The target is a nucleotidyltransferase domain-containing protein from Bacillota.

Target sequence: MGQYQQKTPEFLIEYVKRISTILQDDFIAAKLYGSFARGEQTDDSDIDIVIFTKKTQDQYISLMKKIVDVTMEYNDKYNVWISPVFQNYELFKQREKIVPYYQNIQKEGIRIG

Starting antibody Fv, numbered sequentially along each chain: VH: DVQLQESGPSLVKPSQTLSLTCSVTGDLVRKRKWSWIRKFPGNRLEYMGYVSYGGDTYYNPSLKSRISITRDTSKNQYYLDLNSVTTEDTATYYCANRQLIYWGQGTLVTVSA VL: DIVLTQSPATLSVTPGNSVSLSCRASQSVQFNLHWYQQKSHESPRLLIKFYTSKESGIPSRFSGSGSGTDFTLSINSVETEDFGMYFCQQDYGGKRTFGGGTKLEIK

The predicted pose of the binder on its target:
């Protein structure tokens, strides 16, 4: 925990709850990252969210359209650009000190679900 | 209601700097990230980069030693400067928002002796 | 960089027939694949965002599908106003690249 809490918009917390309901037991966590997580956002910044899962993305193919539909519901309602990515959690943990993309998520990520 | 309009010279000589302006109406430049894209004569599109509030930029690595994207929020404009041009920089140049939803009309810039 | 390969380069079709345009990514871009139309003398127009979501005002004859690396734009019953260039674009990881385009032309 040793980082400052950042105020997370309530609609992002709601969004992640909707995603977790779709994924059920396969959902592990979600983190905000990128410019939004660093507090460098402008009004029109992308909202980068990583969703950690037990399975890989190819095992969620039947759910992908549902995920996009929910994401667009929030993007349209709040006039934002949420950009979700799915990440196998075990692979992330194995490689978070090696892969630069994972290192950035670890360094700057803010847990939102 | 958001409109973007490119302006600048249509002809530039090799080795000179190509300088373009994007004027924005119906939105505030200070509130968004703003992009430049170009389309070469063979219909190939290239994302050139963006500028954010506060002057932070992303540049396509193929251009990074030659490109500068800046903003003037008091004029509601942002700019492209491309140094040391060659005939291979002949293209139609577009301004757009970062998400590439709103595009200008495009301006053809020819680089020739 | 992530390379997007579009095929075919040119597609000739009689109005009223249906077509599918292909975009293949050199690595997974997950949901982050978007489709644009560009008609002669016009700017690119966003058609499909996040591989399957139609942008507001886009006719129902357009649809997107795919998975990770292989994406398809489908146009059911092509109309004359549909002829032009179609580009896919990805923004996975913050870098933006475009496919080489497919020209849709009248047969």
């Amino acid at each position: 925990m040793g980082q400052y809490q950042q105020k997370t918009p309530e609609f992002l917390i709601e969004y992640v709850k909707r995603i977790s309901t779709i994924l059920q037991d396969d959902f592990i966590a979600a983190k905000l990252y990128g410019s939004f997580a660093r507090g460098e956002q402008t009004d029109d910044s992308d909202i980068d969210i990583v969703i950690f899962t037990k399975k890989t993305q190819d095992q969620y193919i039947s759910l992908m359209k549902k995920i996009v539909d929910v994401t667009m519901e929030y993007n349209d309602k709040y006039n934002v650009w949420i950009s979700p990515v799915f990440q196998n959690y075990e692979l992330f943990k194995q490689r978070e000190k090696i892969v630069p993309y994972y290192q950035n998520i670890q360094k700057e990520g803010i847990r939102i679900g | 209601d958001v409109q973007l309009q490119e302006s600048g010279p249509s002809l530039v000589k090799p080795s000179q700097t190509l300088s373009l302006t994007c004027s924005v109406t119906g939105d505030l430049v200070r509130k968004r990230k703003w992009s430049w894209i170009r389309k070469f004569p063979g219909n190939r599109l290239e994302y050139m980069g963006y500028v954010s509030y506060g002057g932070d930029t992303y540049y396509n690595p193929s251009l990074k030693s030659r490109i500068s994207i800046t903003r003037d929020t008091s004029k509601n404009q942002y700019y492209l400067d491309l140094n040391s041009v060659t005939t291979e920089d002949t293209a139609t140049y577009y301004c757009a928002n970062r998400q590439l939803i709103y595009w200008g009309q495009g301006t053809l810039v020819t680089v020739s002796a | 960089d992530i390379v997007l390969t579009q095929s075919p380069a040119t597609l000739s079709v009689t109005p009223g027939n249906s077509v599918s345009l292909s975009c293949r990514a050199s690595q997974s871009v997950q949901f982050n694949l978007h489709w644009y139309q560009q008609k002669s003398h016009e700017s690119p127009r966003l058609l499909i965002k996040f591989y399957t979501s139609k942008e507001s005002g886009i006719p129902s004859r357009f649809s997107g599908s795919g998975s990770g690396t292989d994406f398809t734009l489908s146009i059911n019953s092509v109309e004359t106003e549909d002829f032009g260039m179609y580009f896919c674009q990805q923004d996975y990881g913050g870098k933006r690249t475009f496919g080489g385009g497919t020209k849709l032309e009248i047969k």

All structures and binding effects here are computer predictions, not measurements.

## Variant 1

Problem: Heavy-chain R98 forms a salt bridge with target D46, while light-chain H34 and Y92 rest on target W81 and V85. Are R98->K, H34->A and Y92->V together affinity-enhancing, affinity-reducing or affinity-neutral?

Solution: Affinity-reducing, by prediction. The lysine keeps the salt bridge, but alanine and valine make no steady contact, probably because they are too short. The working design remains the starting one.

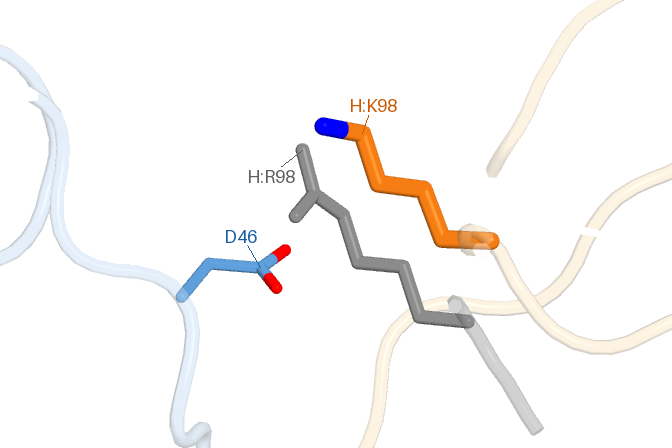
Heavy-chain R98->K beside target D46, with the old side chain gray, the new one orange and target residues blue. Dashes in these pictures mark polar contacts in a single prediction; some don't hold up in repeat predictions, and the text doesn't count them.

## Variant 2

Problem: Heavy-chain Q99 hydrogen-bonds to target D44 and D46, and light-chain F50 lies against target V68, M72, W81 and S83. How does predicted affinity change with Q99->I and F50->H?

Solution: It falls. Isoleucine touches target D46 and W81 but has no polar group to offer. Histidine bonds to the backbone of target I82 yet loses V68 and S83, perhaps a poor trade on this largely hydrophobic patch.

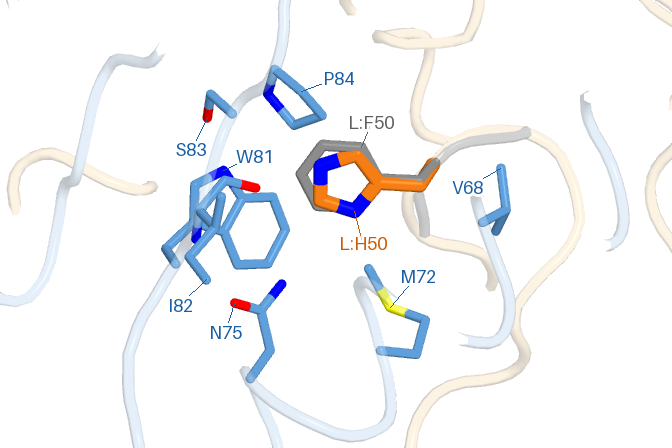
Light-chain F50->H among target V68, M72, W81 and I82.

## Variant 3

Problem: Heavy-chain N97 grazes target D44. Light-chain Q30 touches target Q57 and V85 and hydrogen-bonds to the F86 backbone. Would N97->G with Q30->Y make a stronger or weaker candidate?

Solution: Weaker, the prediction suggests. Glycine makes no steady contact, and tyrosine reaches target Y60 but gives up V85 and the backbone bond. Heavy-chain R32 and R98 also lose their salt bridges, so the cost may be shared.

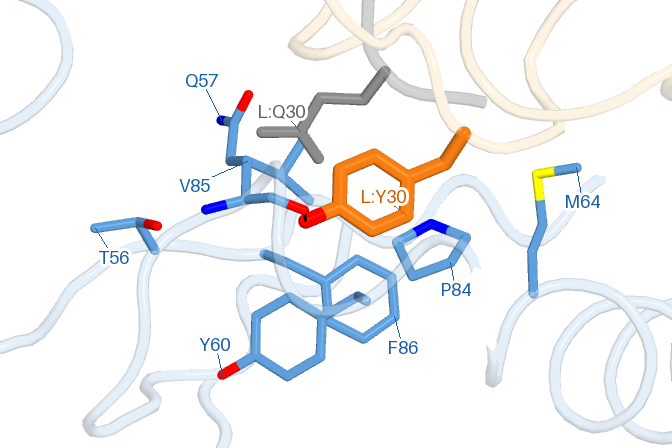
Light-chain Q30->Y near target Q57, Y60, V85 and F86.

## Variant 4

Problem: In the light chain, S28 brushes target Q57, Q30 bonds to the target F86 backbone, and Y51 covers target M64 and V68. What do S28->N, Q30->L and Y51->F do to the interaction?

Solution: They loosen it greatly in the model. Asparagine settles against target Q57, but leucine cannot make the backbone bond and phenylalanine loses target M64. Light-chain F50 and T52 also leave target V68, suggesting a poorer grip on that helix.

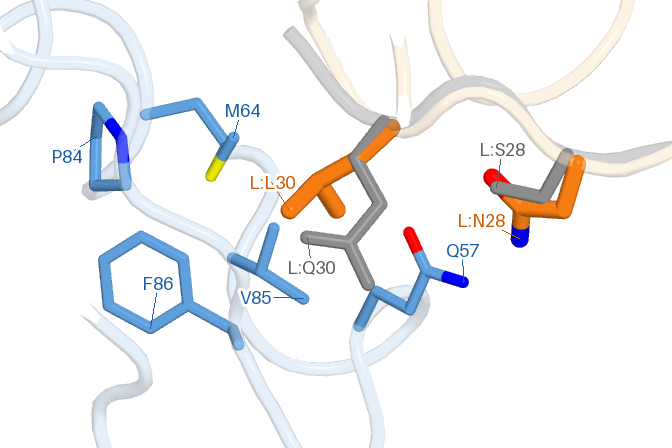
Light-chain Q30->L and S28->N near target Q57, M64 and F86.

## Variant 5

Problem: Heavy-chain I101 and light-chain F50 both touch target W81, with F50 also spanning V68, M72 and S83. Is the effect of I101->V plus F50->T enhancing, neutral or detrimental?

Solution: Severely detrimental, as computed. The complex cannot be placed reliably, so new contacts are unknown. Threonine, far smaller than the ring it replaces, is the likelier cause.

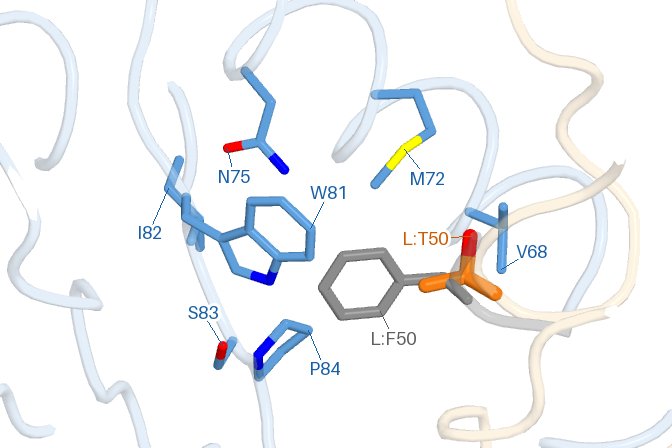
Light-chain F50->T with target V68, M72, W81 and S83.

## Variant 6

Problem: Heavy-chain I101 leans on target W81, and light-chain F31 nestles among target M64, I67, V68, P84 and F86. Do I101->L and F31->L affect binding?

Solution: They don't appear to in the prediction, and the working design stays. The heavy-chain leucine keeps W81, while the light-chain one keeps only M64 and V68. Hydrophobic contact with that helix may be enough without a ring.

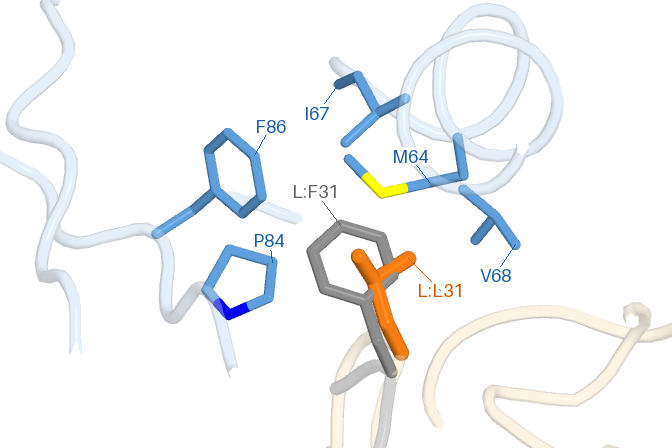
Light-chain F31->L among target M64, I67, V68, P84 and F86.

## Variant 7

Problem: Heavy-chain R98 pairs with target D46, and light-chain N32 hydrogen-bonds to target S83. Categorise the effect of R98->Y with N32->L on affinity.

Solution: Predicted to be affinity-enhancing, and both mutations enter the working design. Tyrosine lies against target D46, and leucine skims target P84 and V85. Heavy-chain R32 trades its salt bridge with target D44 for a bond to the D43 backbone. These contacts do not readily explain the gain, though the lost polar links are evidently dispensable.

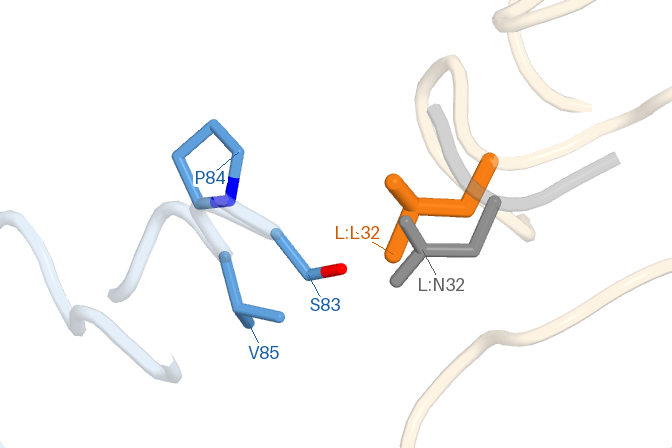
Light-chain N32->L beside target S83, P84 and V85.

## Variant 8

Problem: Light-chain K49 touches target M72 and W81 and pairs with D76. Light-chain Y51 covers target M64 and V68 and bonds to the K65 backbone, while light-chain D91 grazes target W81. What happens to predicted affinity with K49->Y, Y51->L and D91->H?

Solution: It falls steeply, and the binder shifts. The new tyrosine keeps only target M72, leucine has no steady partner, and histidine just reaches target S83. Lost coverage of the target helix is a plausible cause.

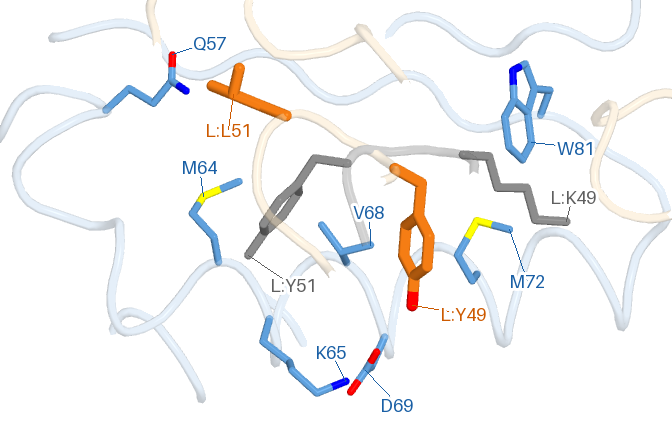
Light-chain K49->Y and Y51->L near target M64, V68, M72 and W81.

## Variant 9

Problem: In the heavy chain, R32 bonds to the target D43 backbone, Y53 touches target E40, and I101 meets target W81. Is a variant with R32->Y, Y53->H and I101->Y a stronger or weaker candidate?

Solution: Much weaker, by prediction. Y32 rests on target D44 and H53 bonds to the target E40 backbone, but Y101 hardly reaches W81. Removing a positive charge beside an acidic loop may hurt, as may the bulkier residue at 101.

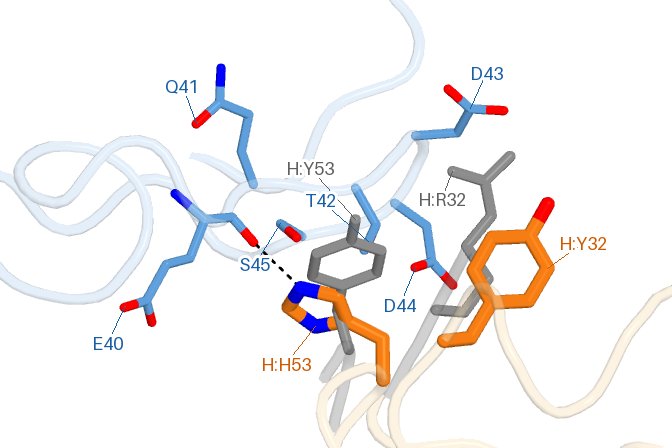
Heavy-chain Y53->H and R32->Y along target E40, D43 and D44.

## Variant 10

Problem: Heavy-chain K33 forms a salt bridge with target D46, heavy-chain I101 touches target W81, and light-chain Y51 sits on target M64, K65 and V68. Say what K33->P, I101->H and Y51->Q do to the interaction.

Solution: They are predicted to loosen it drastically, and no trustworthy arrangement emerges. Proline removes a charge and constrains its loop, while the other mutations put polar groups at hydrophobic contacts. Any could be responsible.

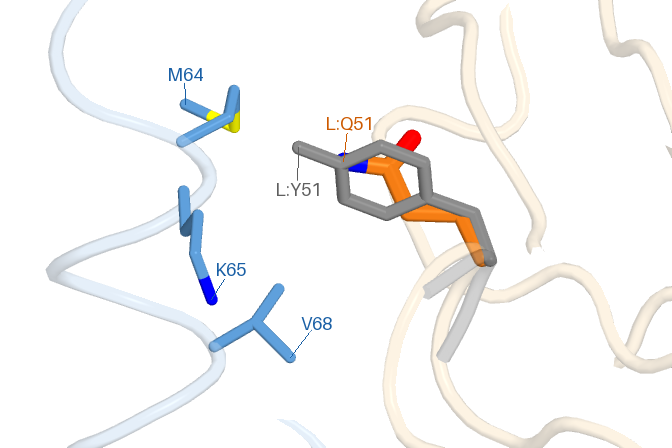
Light-chain Y51->Q with target M64, K65 and V68.

## Variant 11

Problem: Light-chain S28 hydrogen-bonds to target Q57, and light-chain K49, a framework residue, reaches target M72, D76 and W81. Classify S28->Y with K49->S: enhancing, neutral or detrimental?

Solution: Strongly detrimental in the model. Tyrosine touches target Q57 and D58 without the hydrogen bond, and serine retains only W81. Lysine's long hydrocarbon stem may matter alongside its charge.

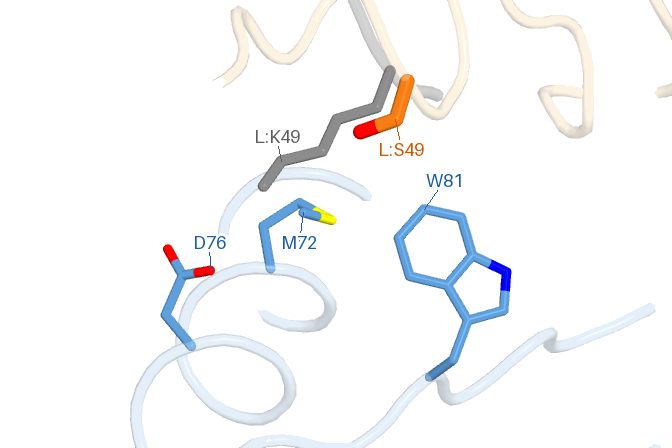
Light-chain K49->S near target M72, D76 and W81.

## Variant 12

Problem: Light-chain F50 spans target V68, M72 and W81, and light-chain S53 touches target M72. Do F50->W and S53->I affect binding?

Solution: They seem to: predicted binding weakens sharply. Isoleucine adds target V68, but tryptophan exchanges V68 and W81 for I82. Light-chain Y51 and T52 lose helix contacts too, as though the extra bulk unseats the loop.

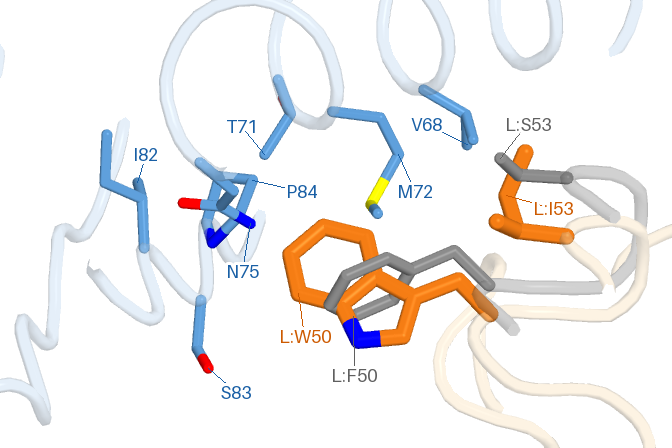
Light-chain F50->W and S53->I near target V68, M72 and I82.

## Variant 13

Problem: Light-chain F31 sits between target M64, V68 and F86, while light-chain Y51 and S53 line the target helix from M64 to M72. How would you categorise F31->R, Y51->F and S53->V?

Solution: Heavily affinity-reducing, as predicted, with no dependable binding geometry. Arginine brings a charge to a hydrophobic site, and phenylalanine lacks the hydroxyl that presumably bonds to the target K65 backbone. Either could contribute.

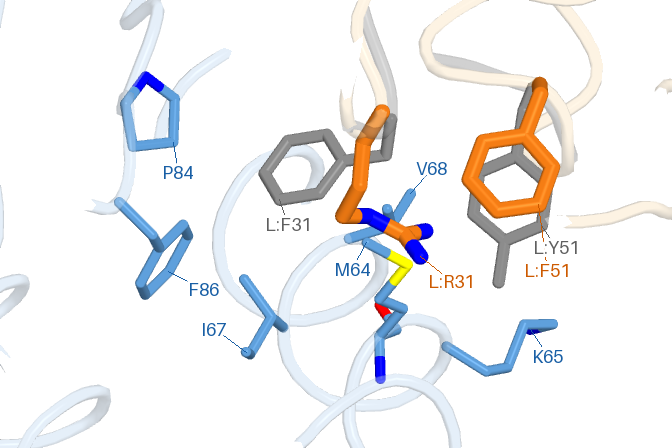
Light-chain F31->R and Y51->F, overlaid on the working design's pose, near target M64, K65, V68 and F86.

## Variant 14

Problem: Heavy-chain Y53 touches target E40, light-chain F31 occupies the hydrophobic site by target M64 and F86, and light-chain D91 grazes target W81. Describe the change in predicted affinity from Y53->I, F31->V and D91->S.

Solution: It rises, and all three join the working design. Isoleucine meets target Q41 and D44, valine holds target M64 and V68, and serine has no steady contact. Light-chain L32 settles onto target S83, although light-chain K49 loses its salt bridge. Shedding a negative charge near an acidic surface may help, but no mutation is tested alone.

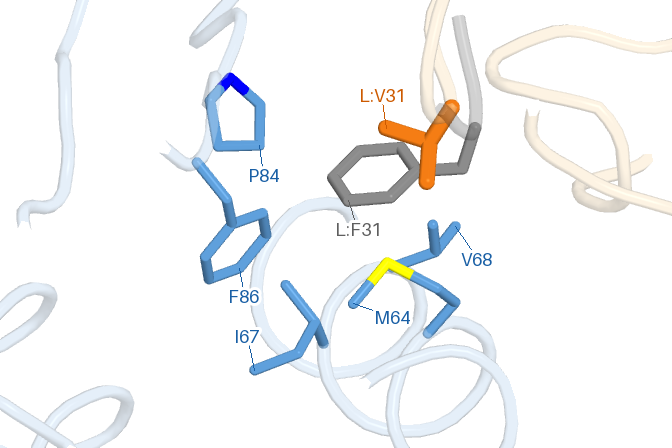
Light-chain F31->V among target M64, I67, V68, P84 and F86.

## Variant 15

Problem: In the heavy chain, R32 bonds to the target D43 backbone, G54 brushes target Q41, and I101 touches target W81. Would R32->K, G54->S and I101->V give a stronger or weaker candidate?

Solution: Neither; it is predicted to be about equivalent and is not kept. Lysine and serine only skim target D43 and E40, while valine keeps W81. Valine's acceptability here points further toward light-chain F50->T as the trouble in variant 5.

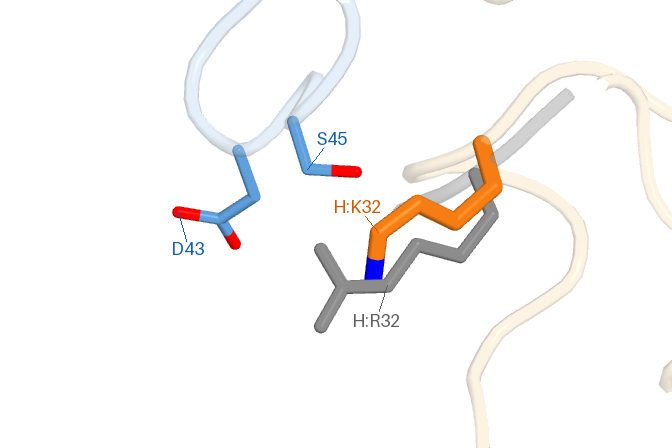
Heavy-chain R32->K near target D43 and S45.

## Variant 16

Problem: Heavy-chain I53 touches target Q41 and D44, light-chain F50 spans target V68, M72, W81 and S83, and light-chain T52 meets target V68. What do I53->V, F50->I and T52->K do to the interaction?

Solution: They loosen the modelled interaction considerably. Valine moves to target T42 and lysine gains a salt bridge with target D69, but the new isoleucine keeps only V68. Heavy-chain K33 also loses its link to target D46. The added charge pair apparently cannot offset these losses.

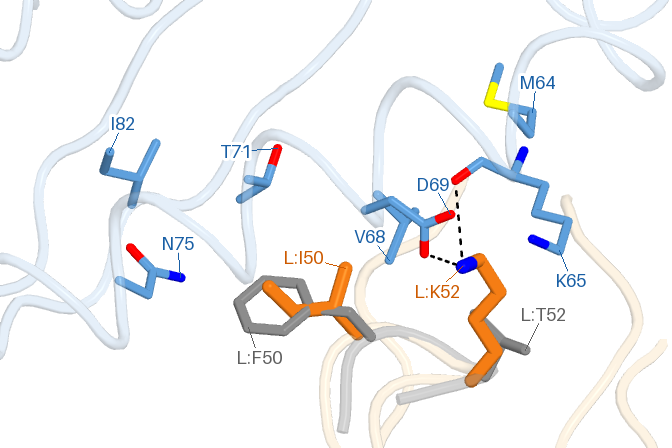
Light-chain F50->I and T52->K near target V68, D69 and I82.

## Variant 17

Problem: Heavy-chain G54 lies near target Q41, light-chain L32 rests on target S83, and light-chain Y51 holds target M64, K65 and V68. Are G54->R, L32->I and Y51->V enhancing, neutral or detrimental?

Solution: Detrimental, by prediction. Arginine forms a salt bridge with target E40, but isoleucine only skims target S83 and P84, and valine has no steady contact. Losing the tyrosine's hold on the helix probably outweighs the new bridge.

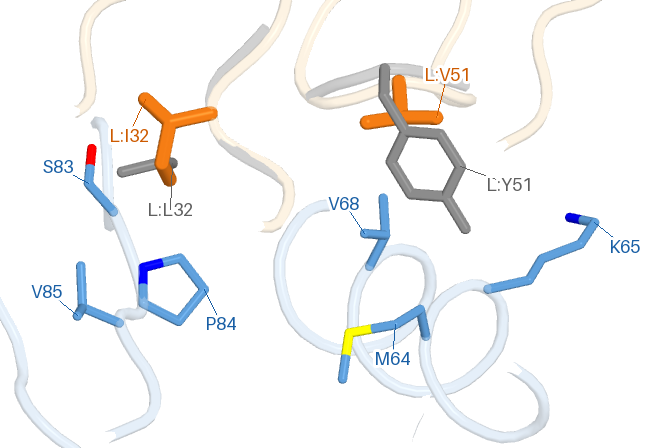
Light-chain L32->I and Y51->V near target M64, V68, S83 and P84.

## What the target wants

The best design is variant 14, carrying heavy-chain Y53->I and R98->Y with light-chain F31->V, N32->L and D91->S. Its interface is confidently modelled, and it is predicted to bind far better than the start.

Final sequence: VH: DVQLQESGPSLVKPSQTLSLTCSVTGDLVRKRKWSWIRKFPGNRLEYMGYVSIGGDTYYNPSLKSRISITRDTSKNQYYLDLNSVTTEDTATYYCANYQLIYWGQGTLVTVSA VL: DIVLTQSPATLSVTPGNSVSLSCRASQSVQVLLHWYQQKSHESPRLLIKFYTSKESGIPSRFSGSGSGTDFTLSINSVETEDFGMYFCQQSYGGKRTFGGGTKLEIK

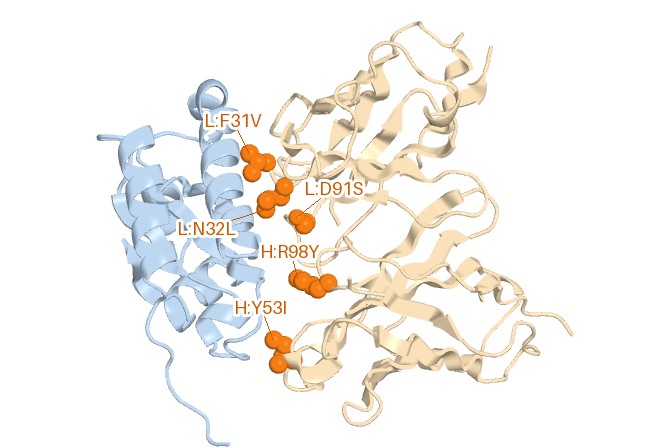
The final complex, with the target pale blue, the binder pale orange and side chains that differ from the start as orange spheres.

The predictions favor broad light-chain coverage of the hydrophobic surface formed by target M64, V68, M72 and W81. Light-chain F50 and Y51 appear central: every variant replacing either fares worse, although always alongside other mutations. Light-chain K49 seems to offer useful reach even without its salt bridge, and light-chain Q30 and S28 supply hydrogen bonds to the target F86 backbone and Q57.

Aliphatic side chains suit other positions: valine or leucine at light-chain 31, leucine at light-chain 32, and isoleucine, leucine or valine at heavy-chain 101 against target W81. Along the target's acidic stretch from E40 to D46, the predictions favor keeping heavy-chain K33 and a basic residue at heavy-chain 32, with uncharged I53 and Y98 packed beside them.

They argue against resizing the ring at light-chain 50, removing the tyrosine at light-chain 51, placing charged or polar groups at hydrophobic contacts, and giving up packing in exchange for a salt bridge at the edge of the interface.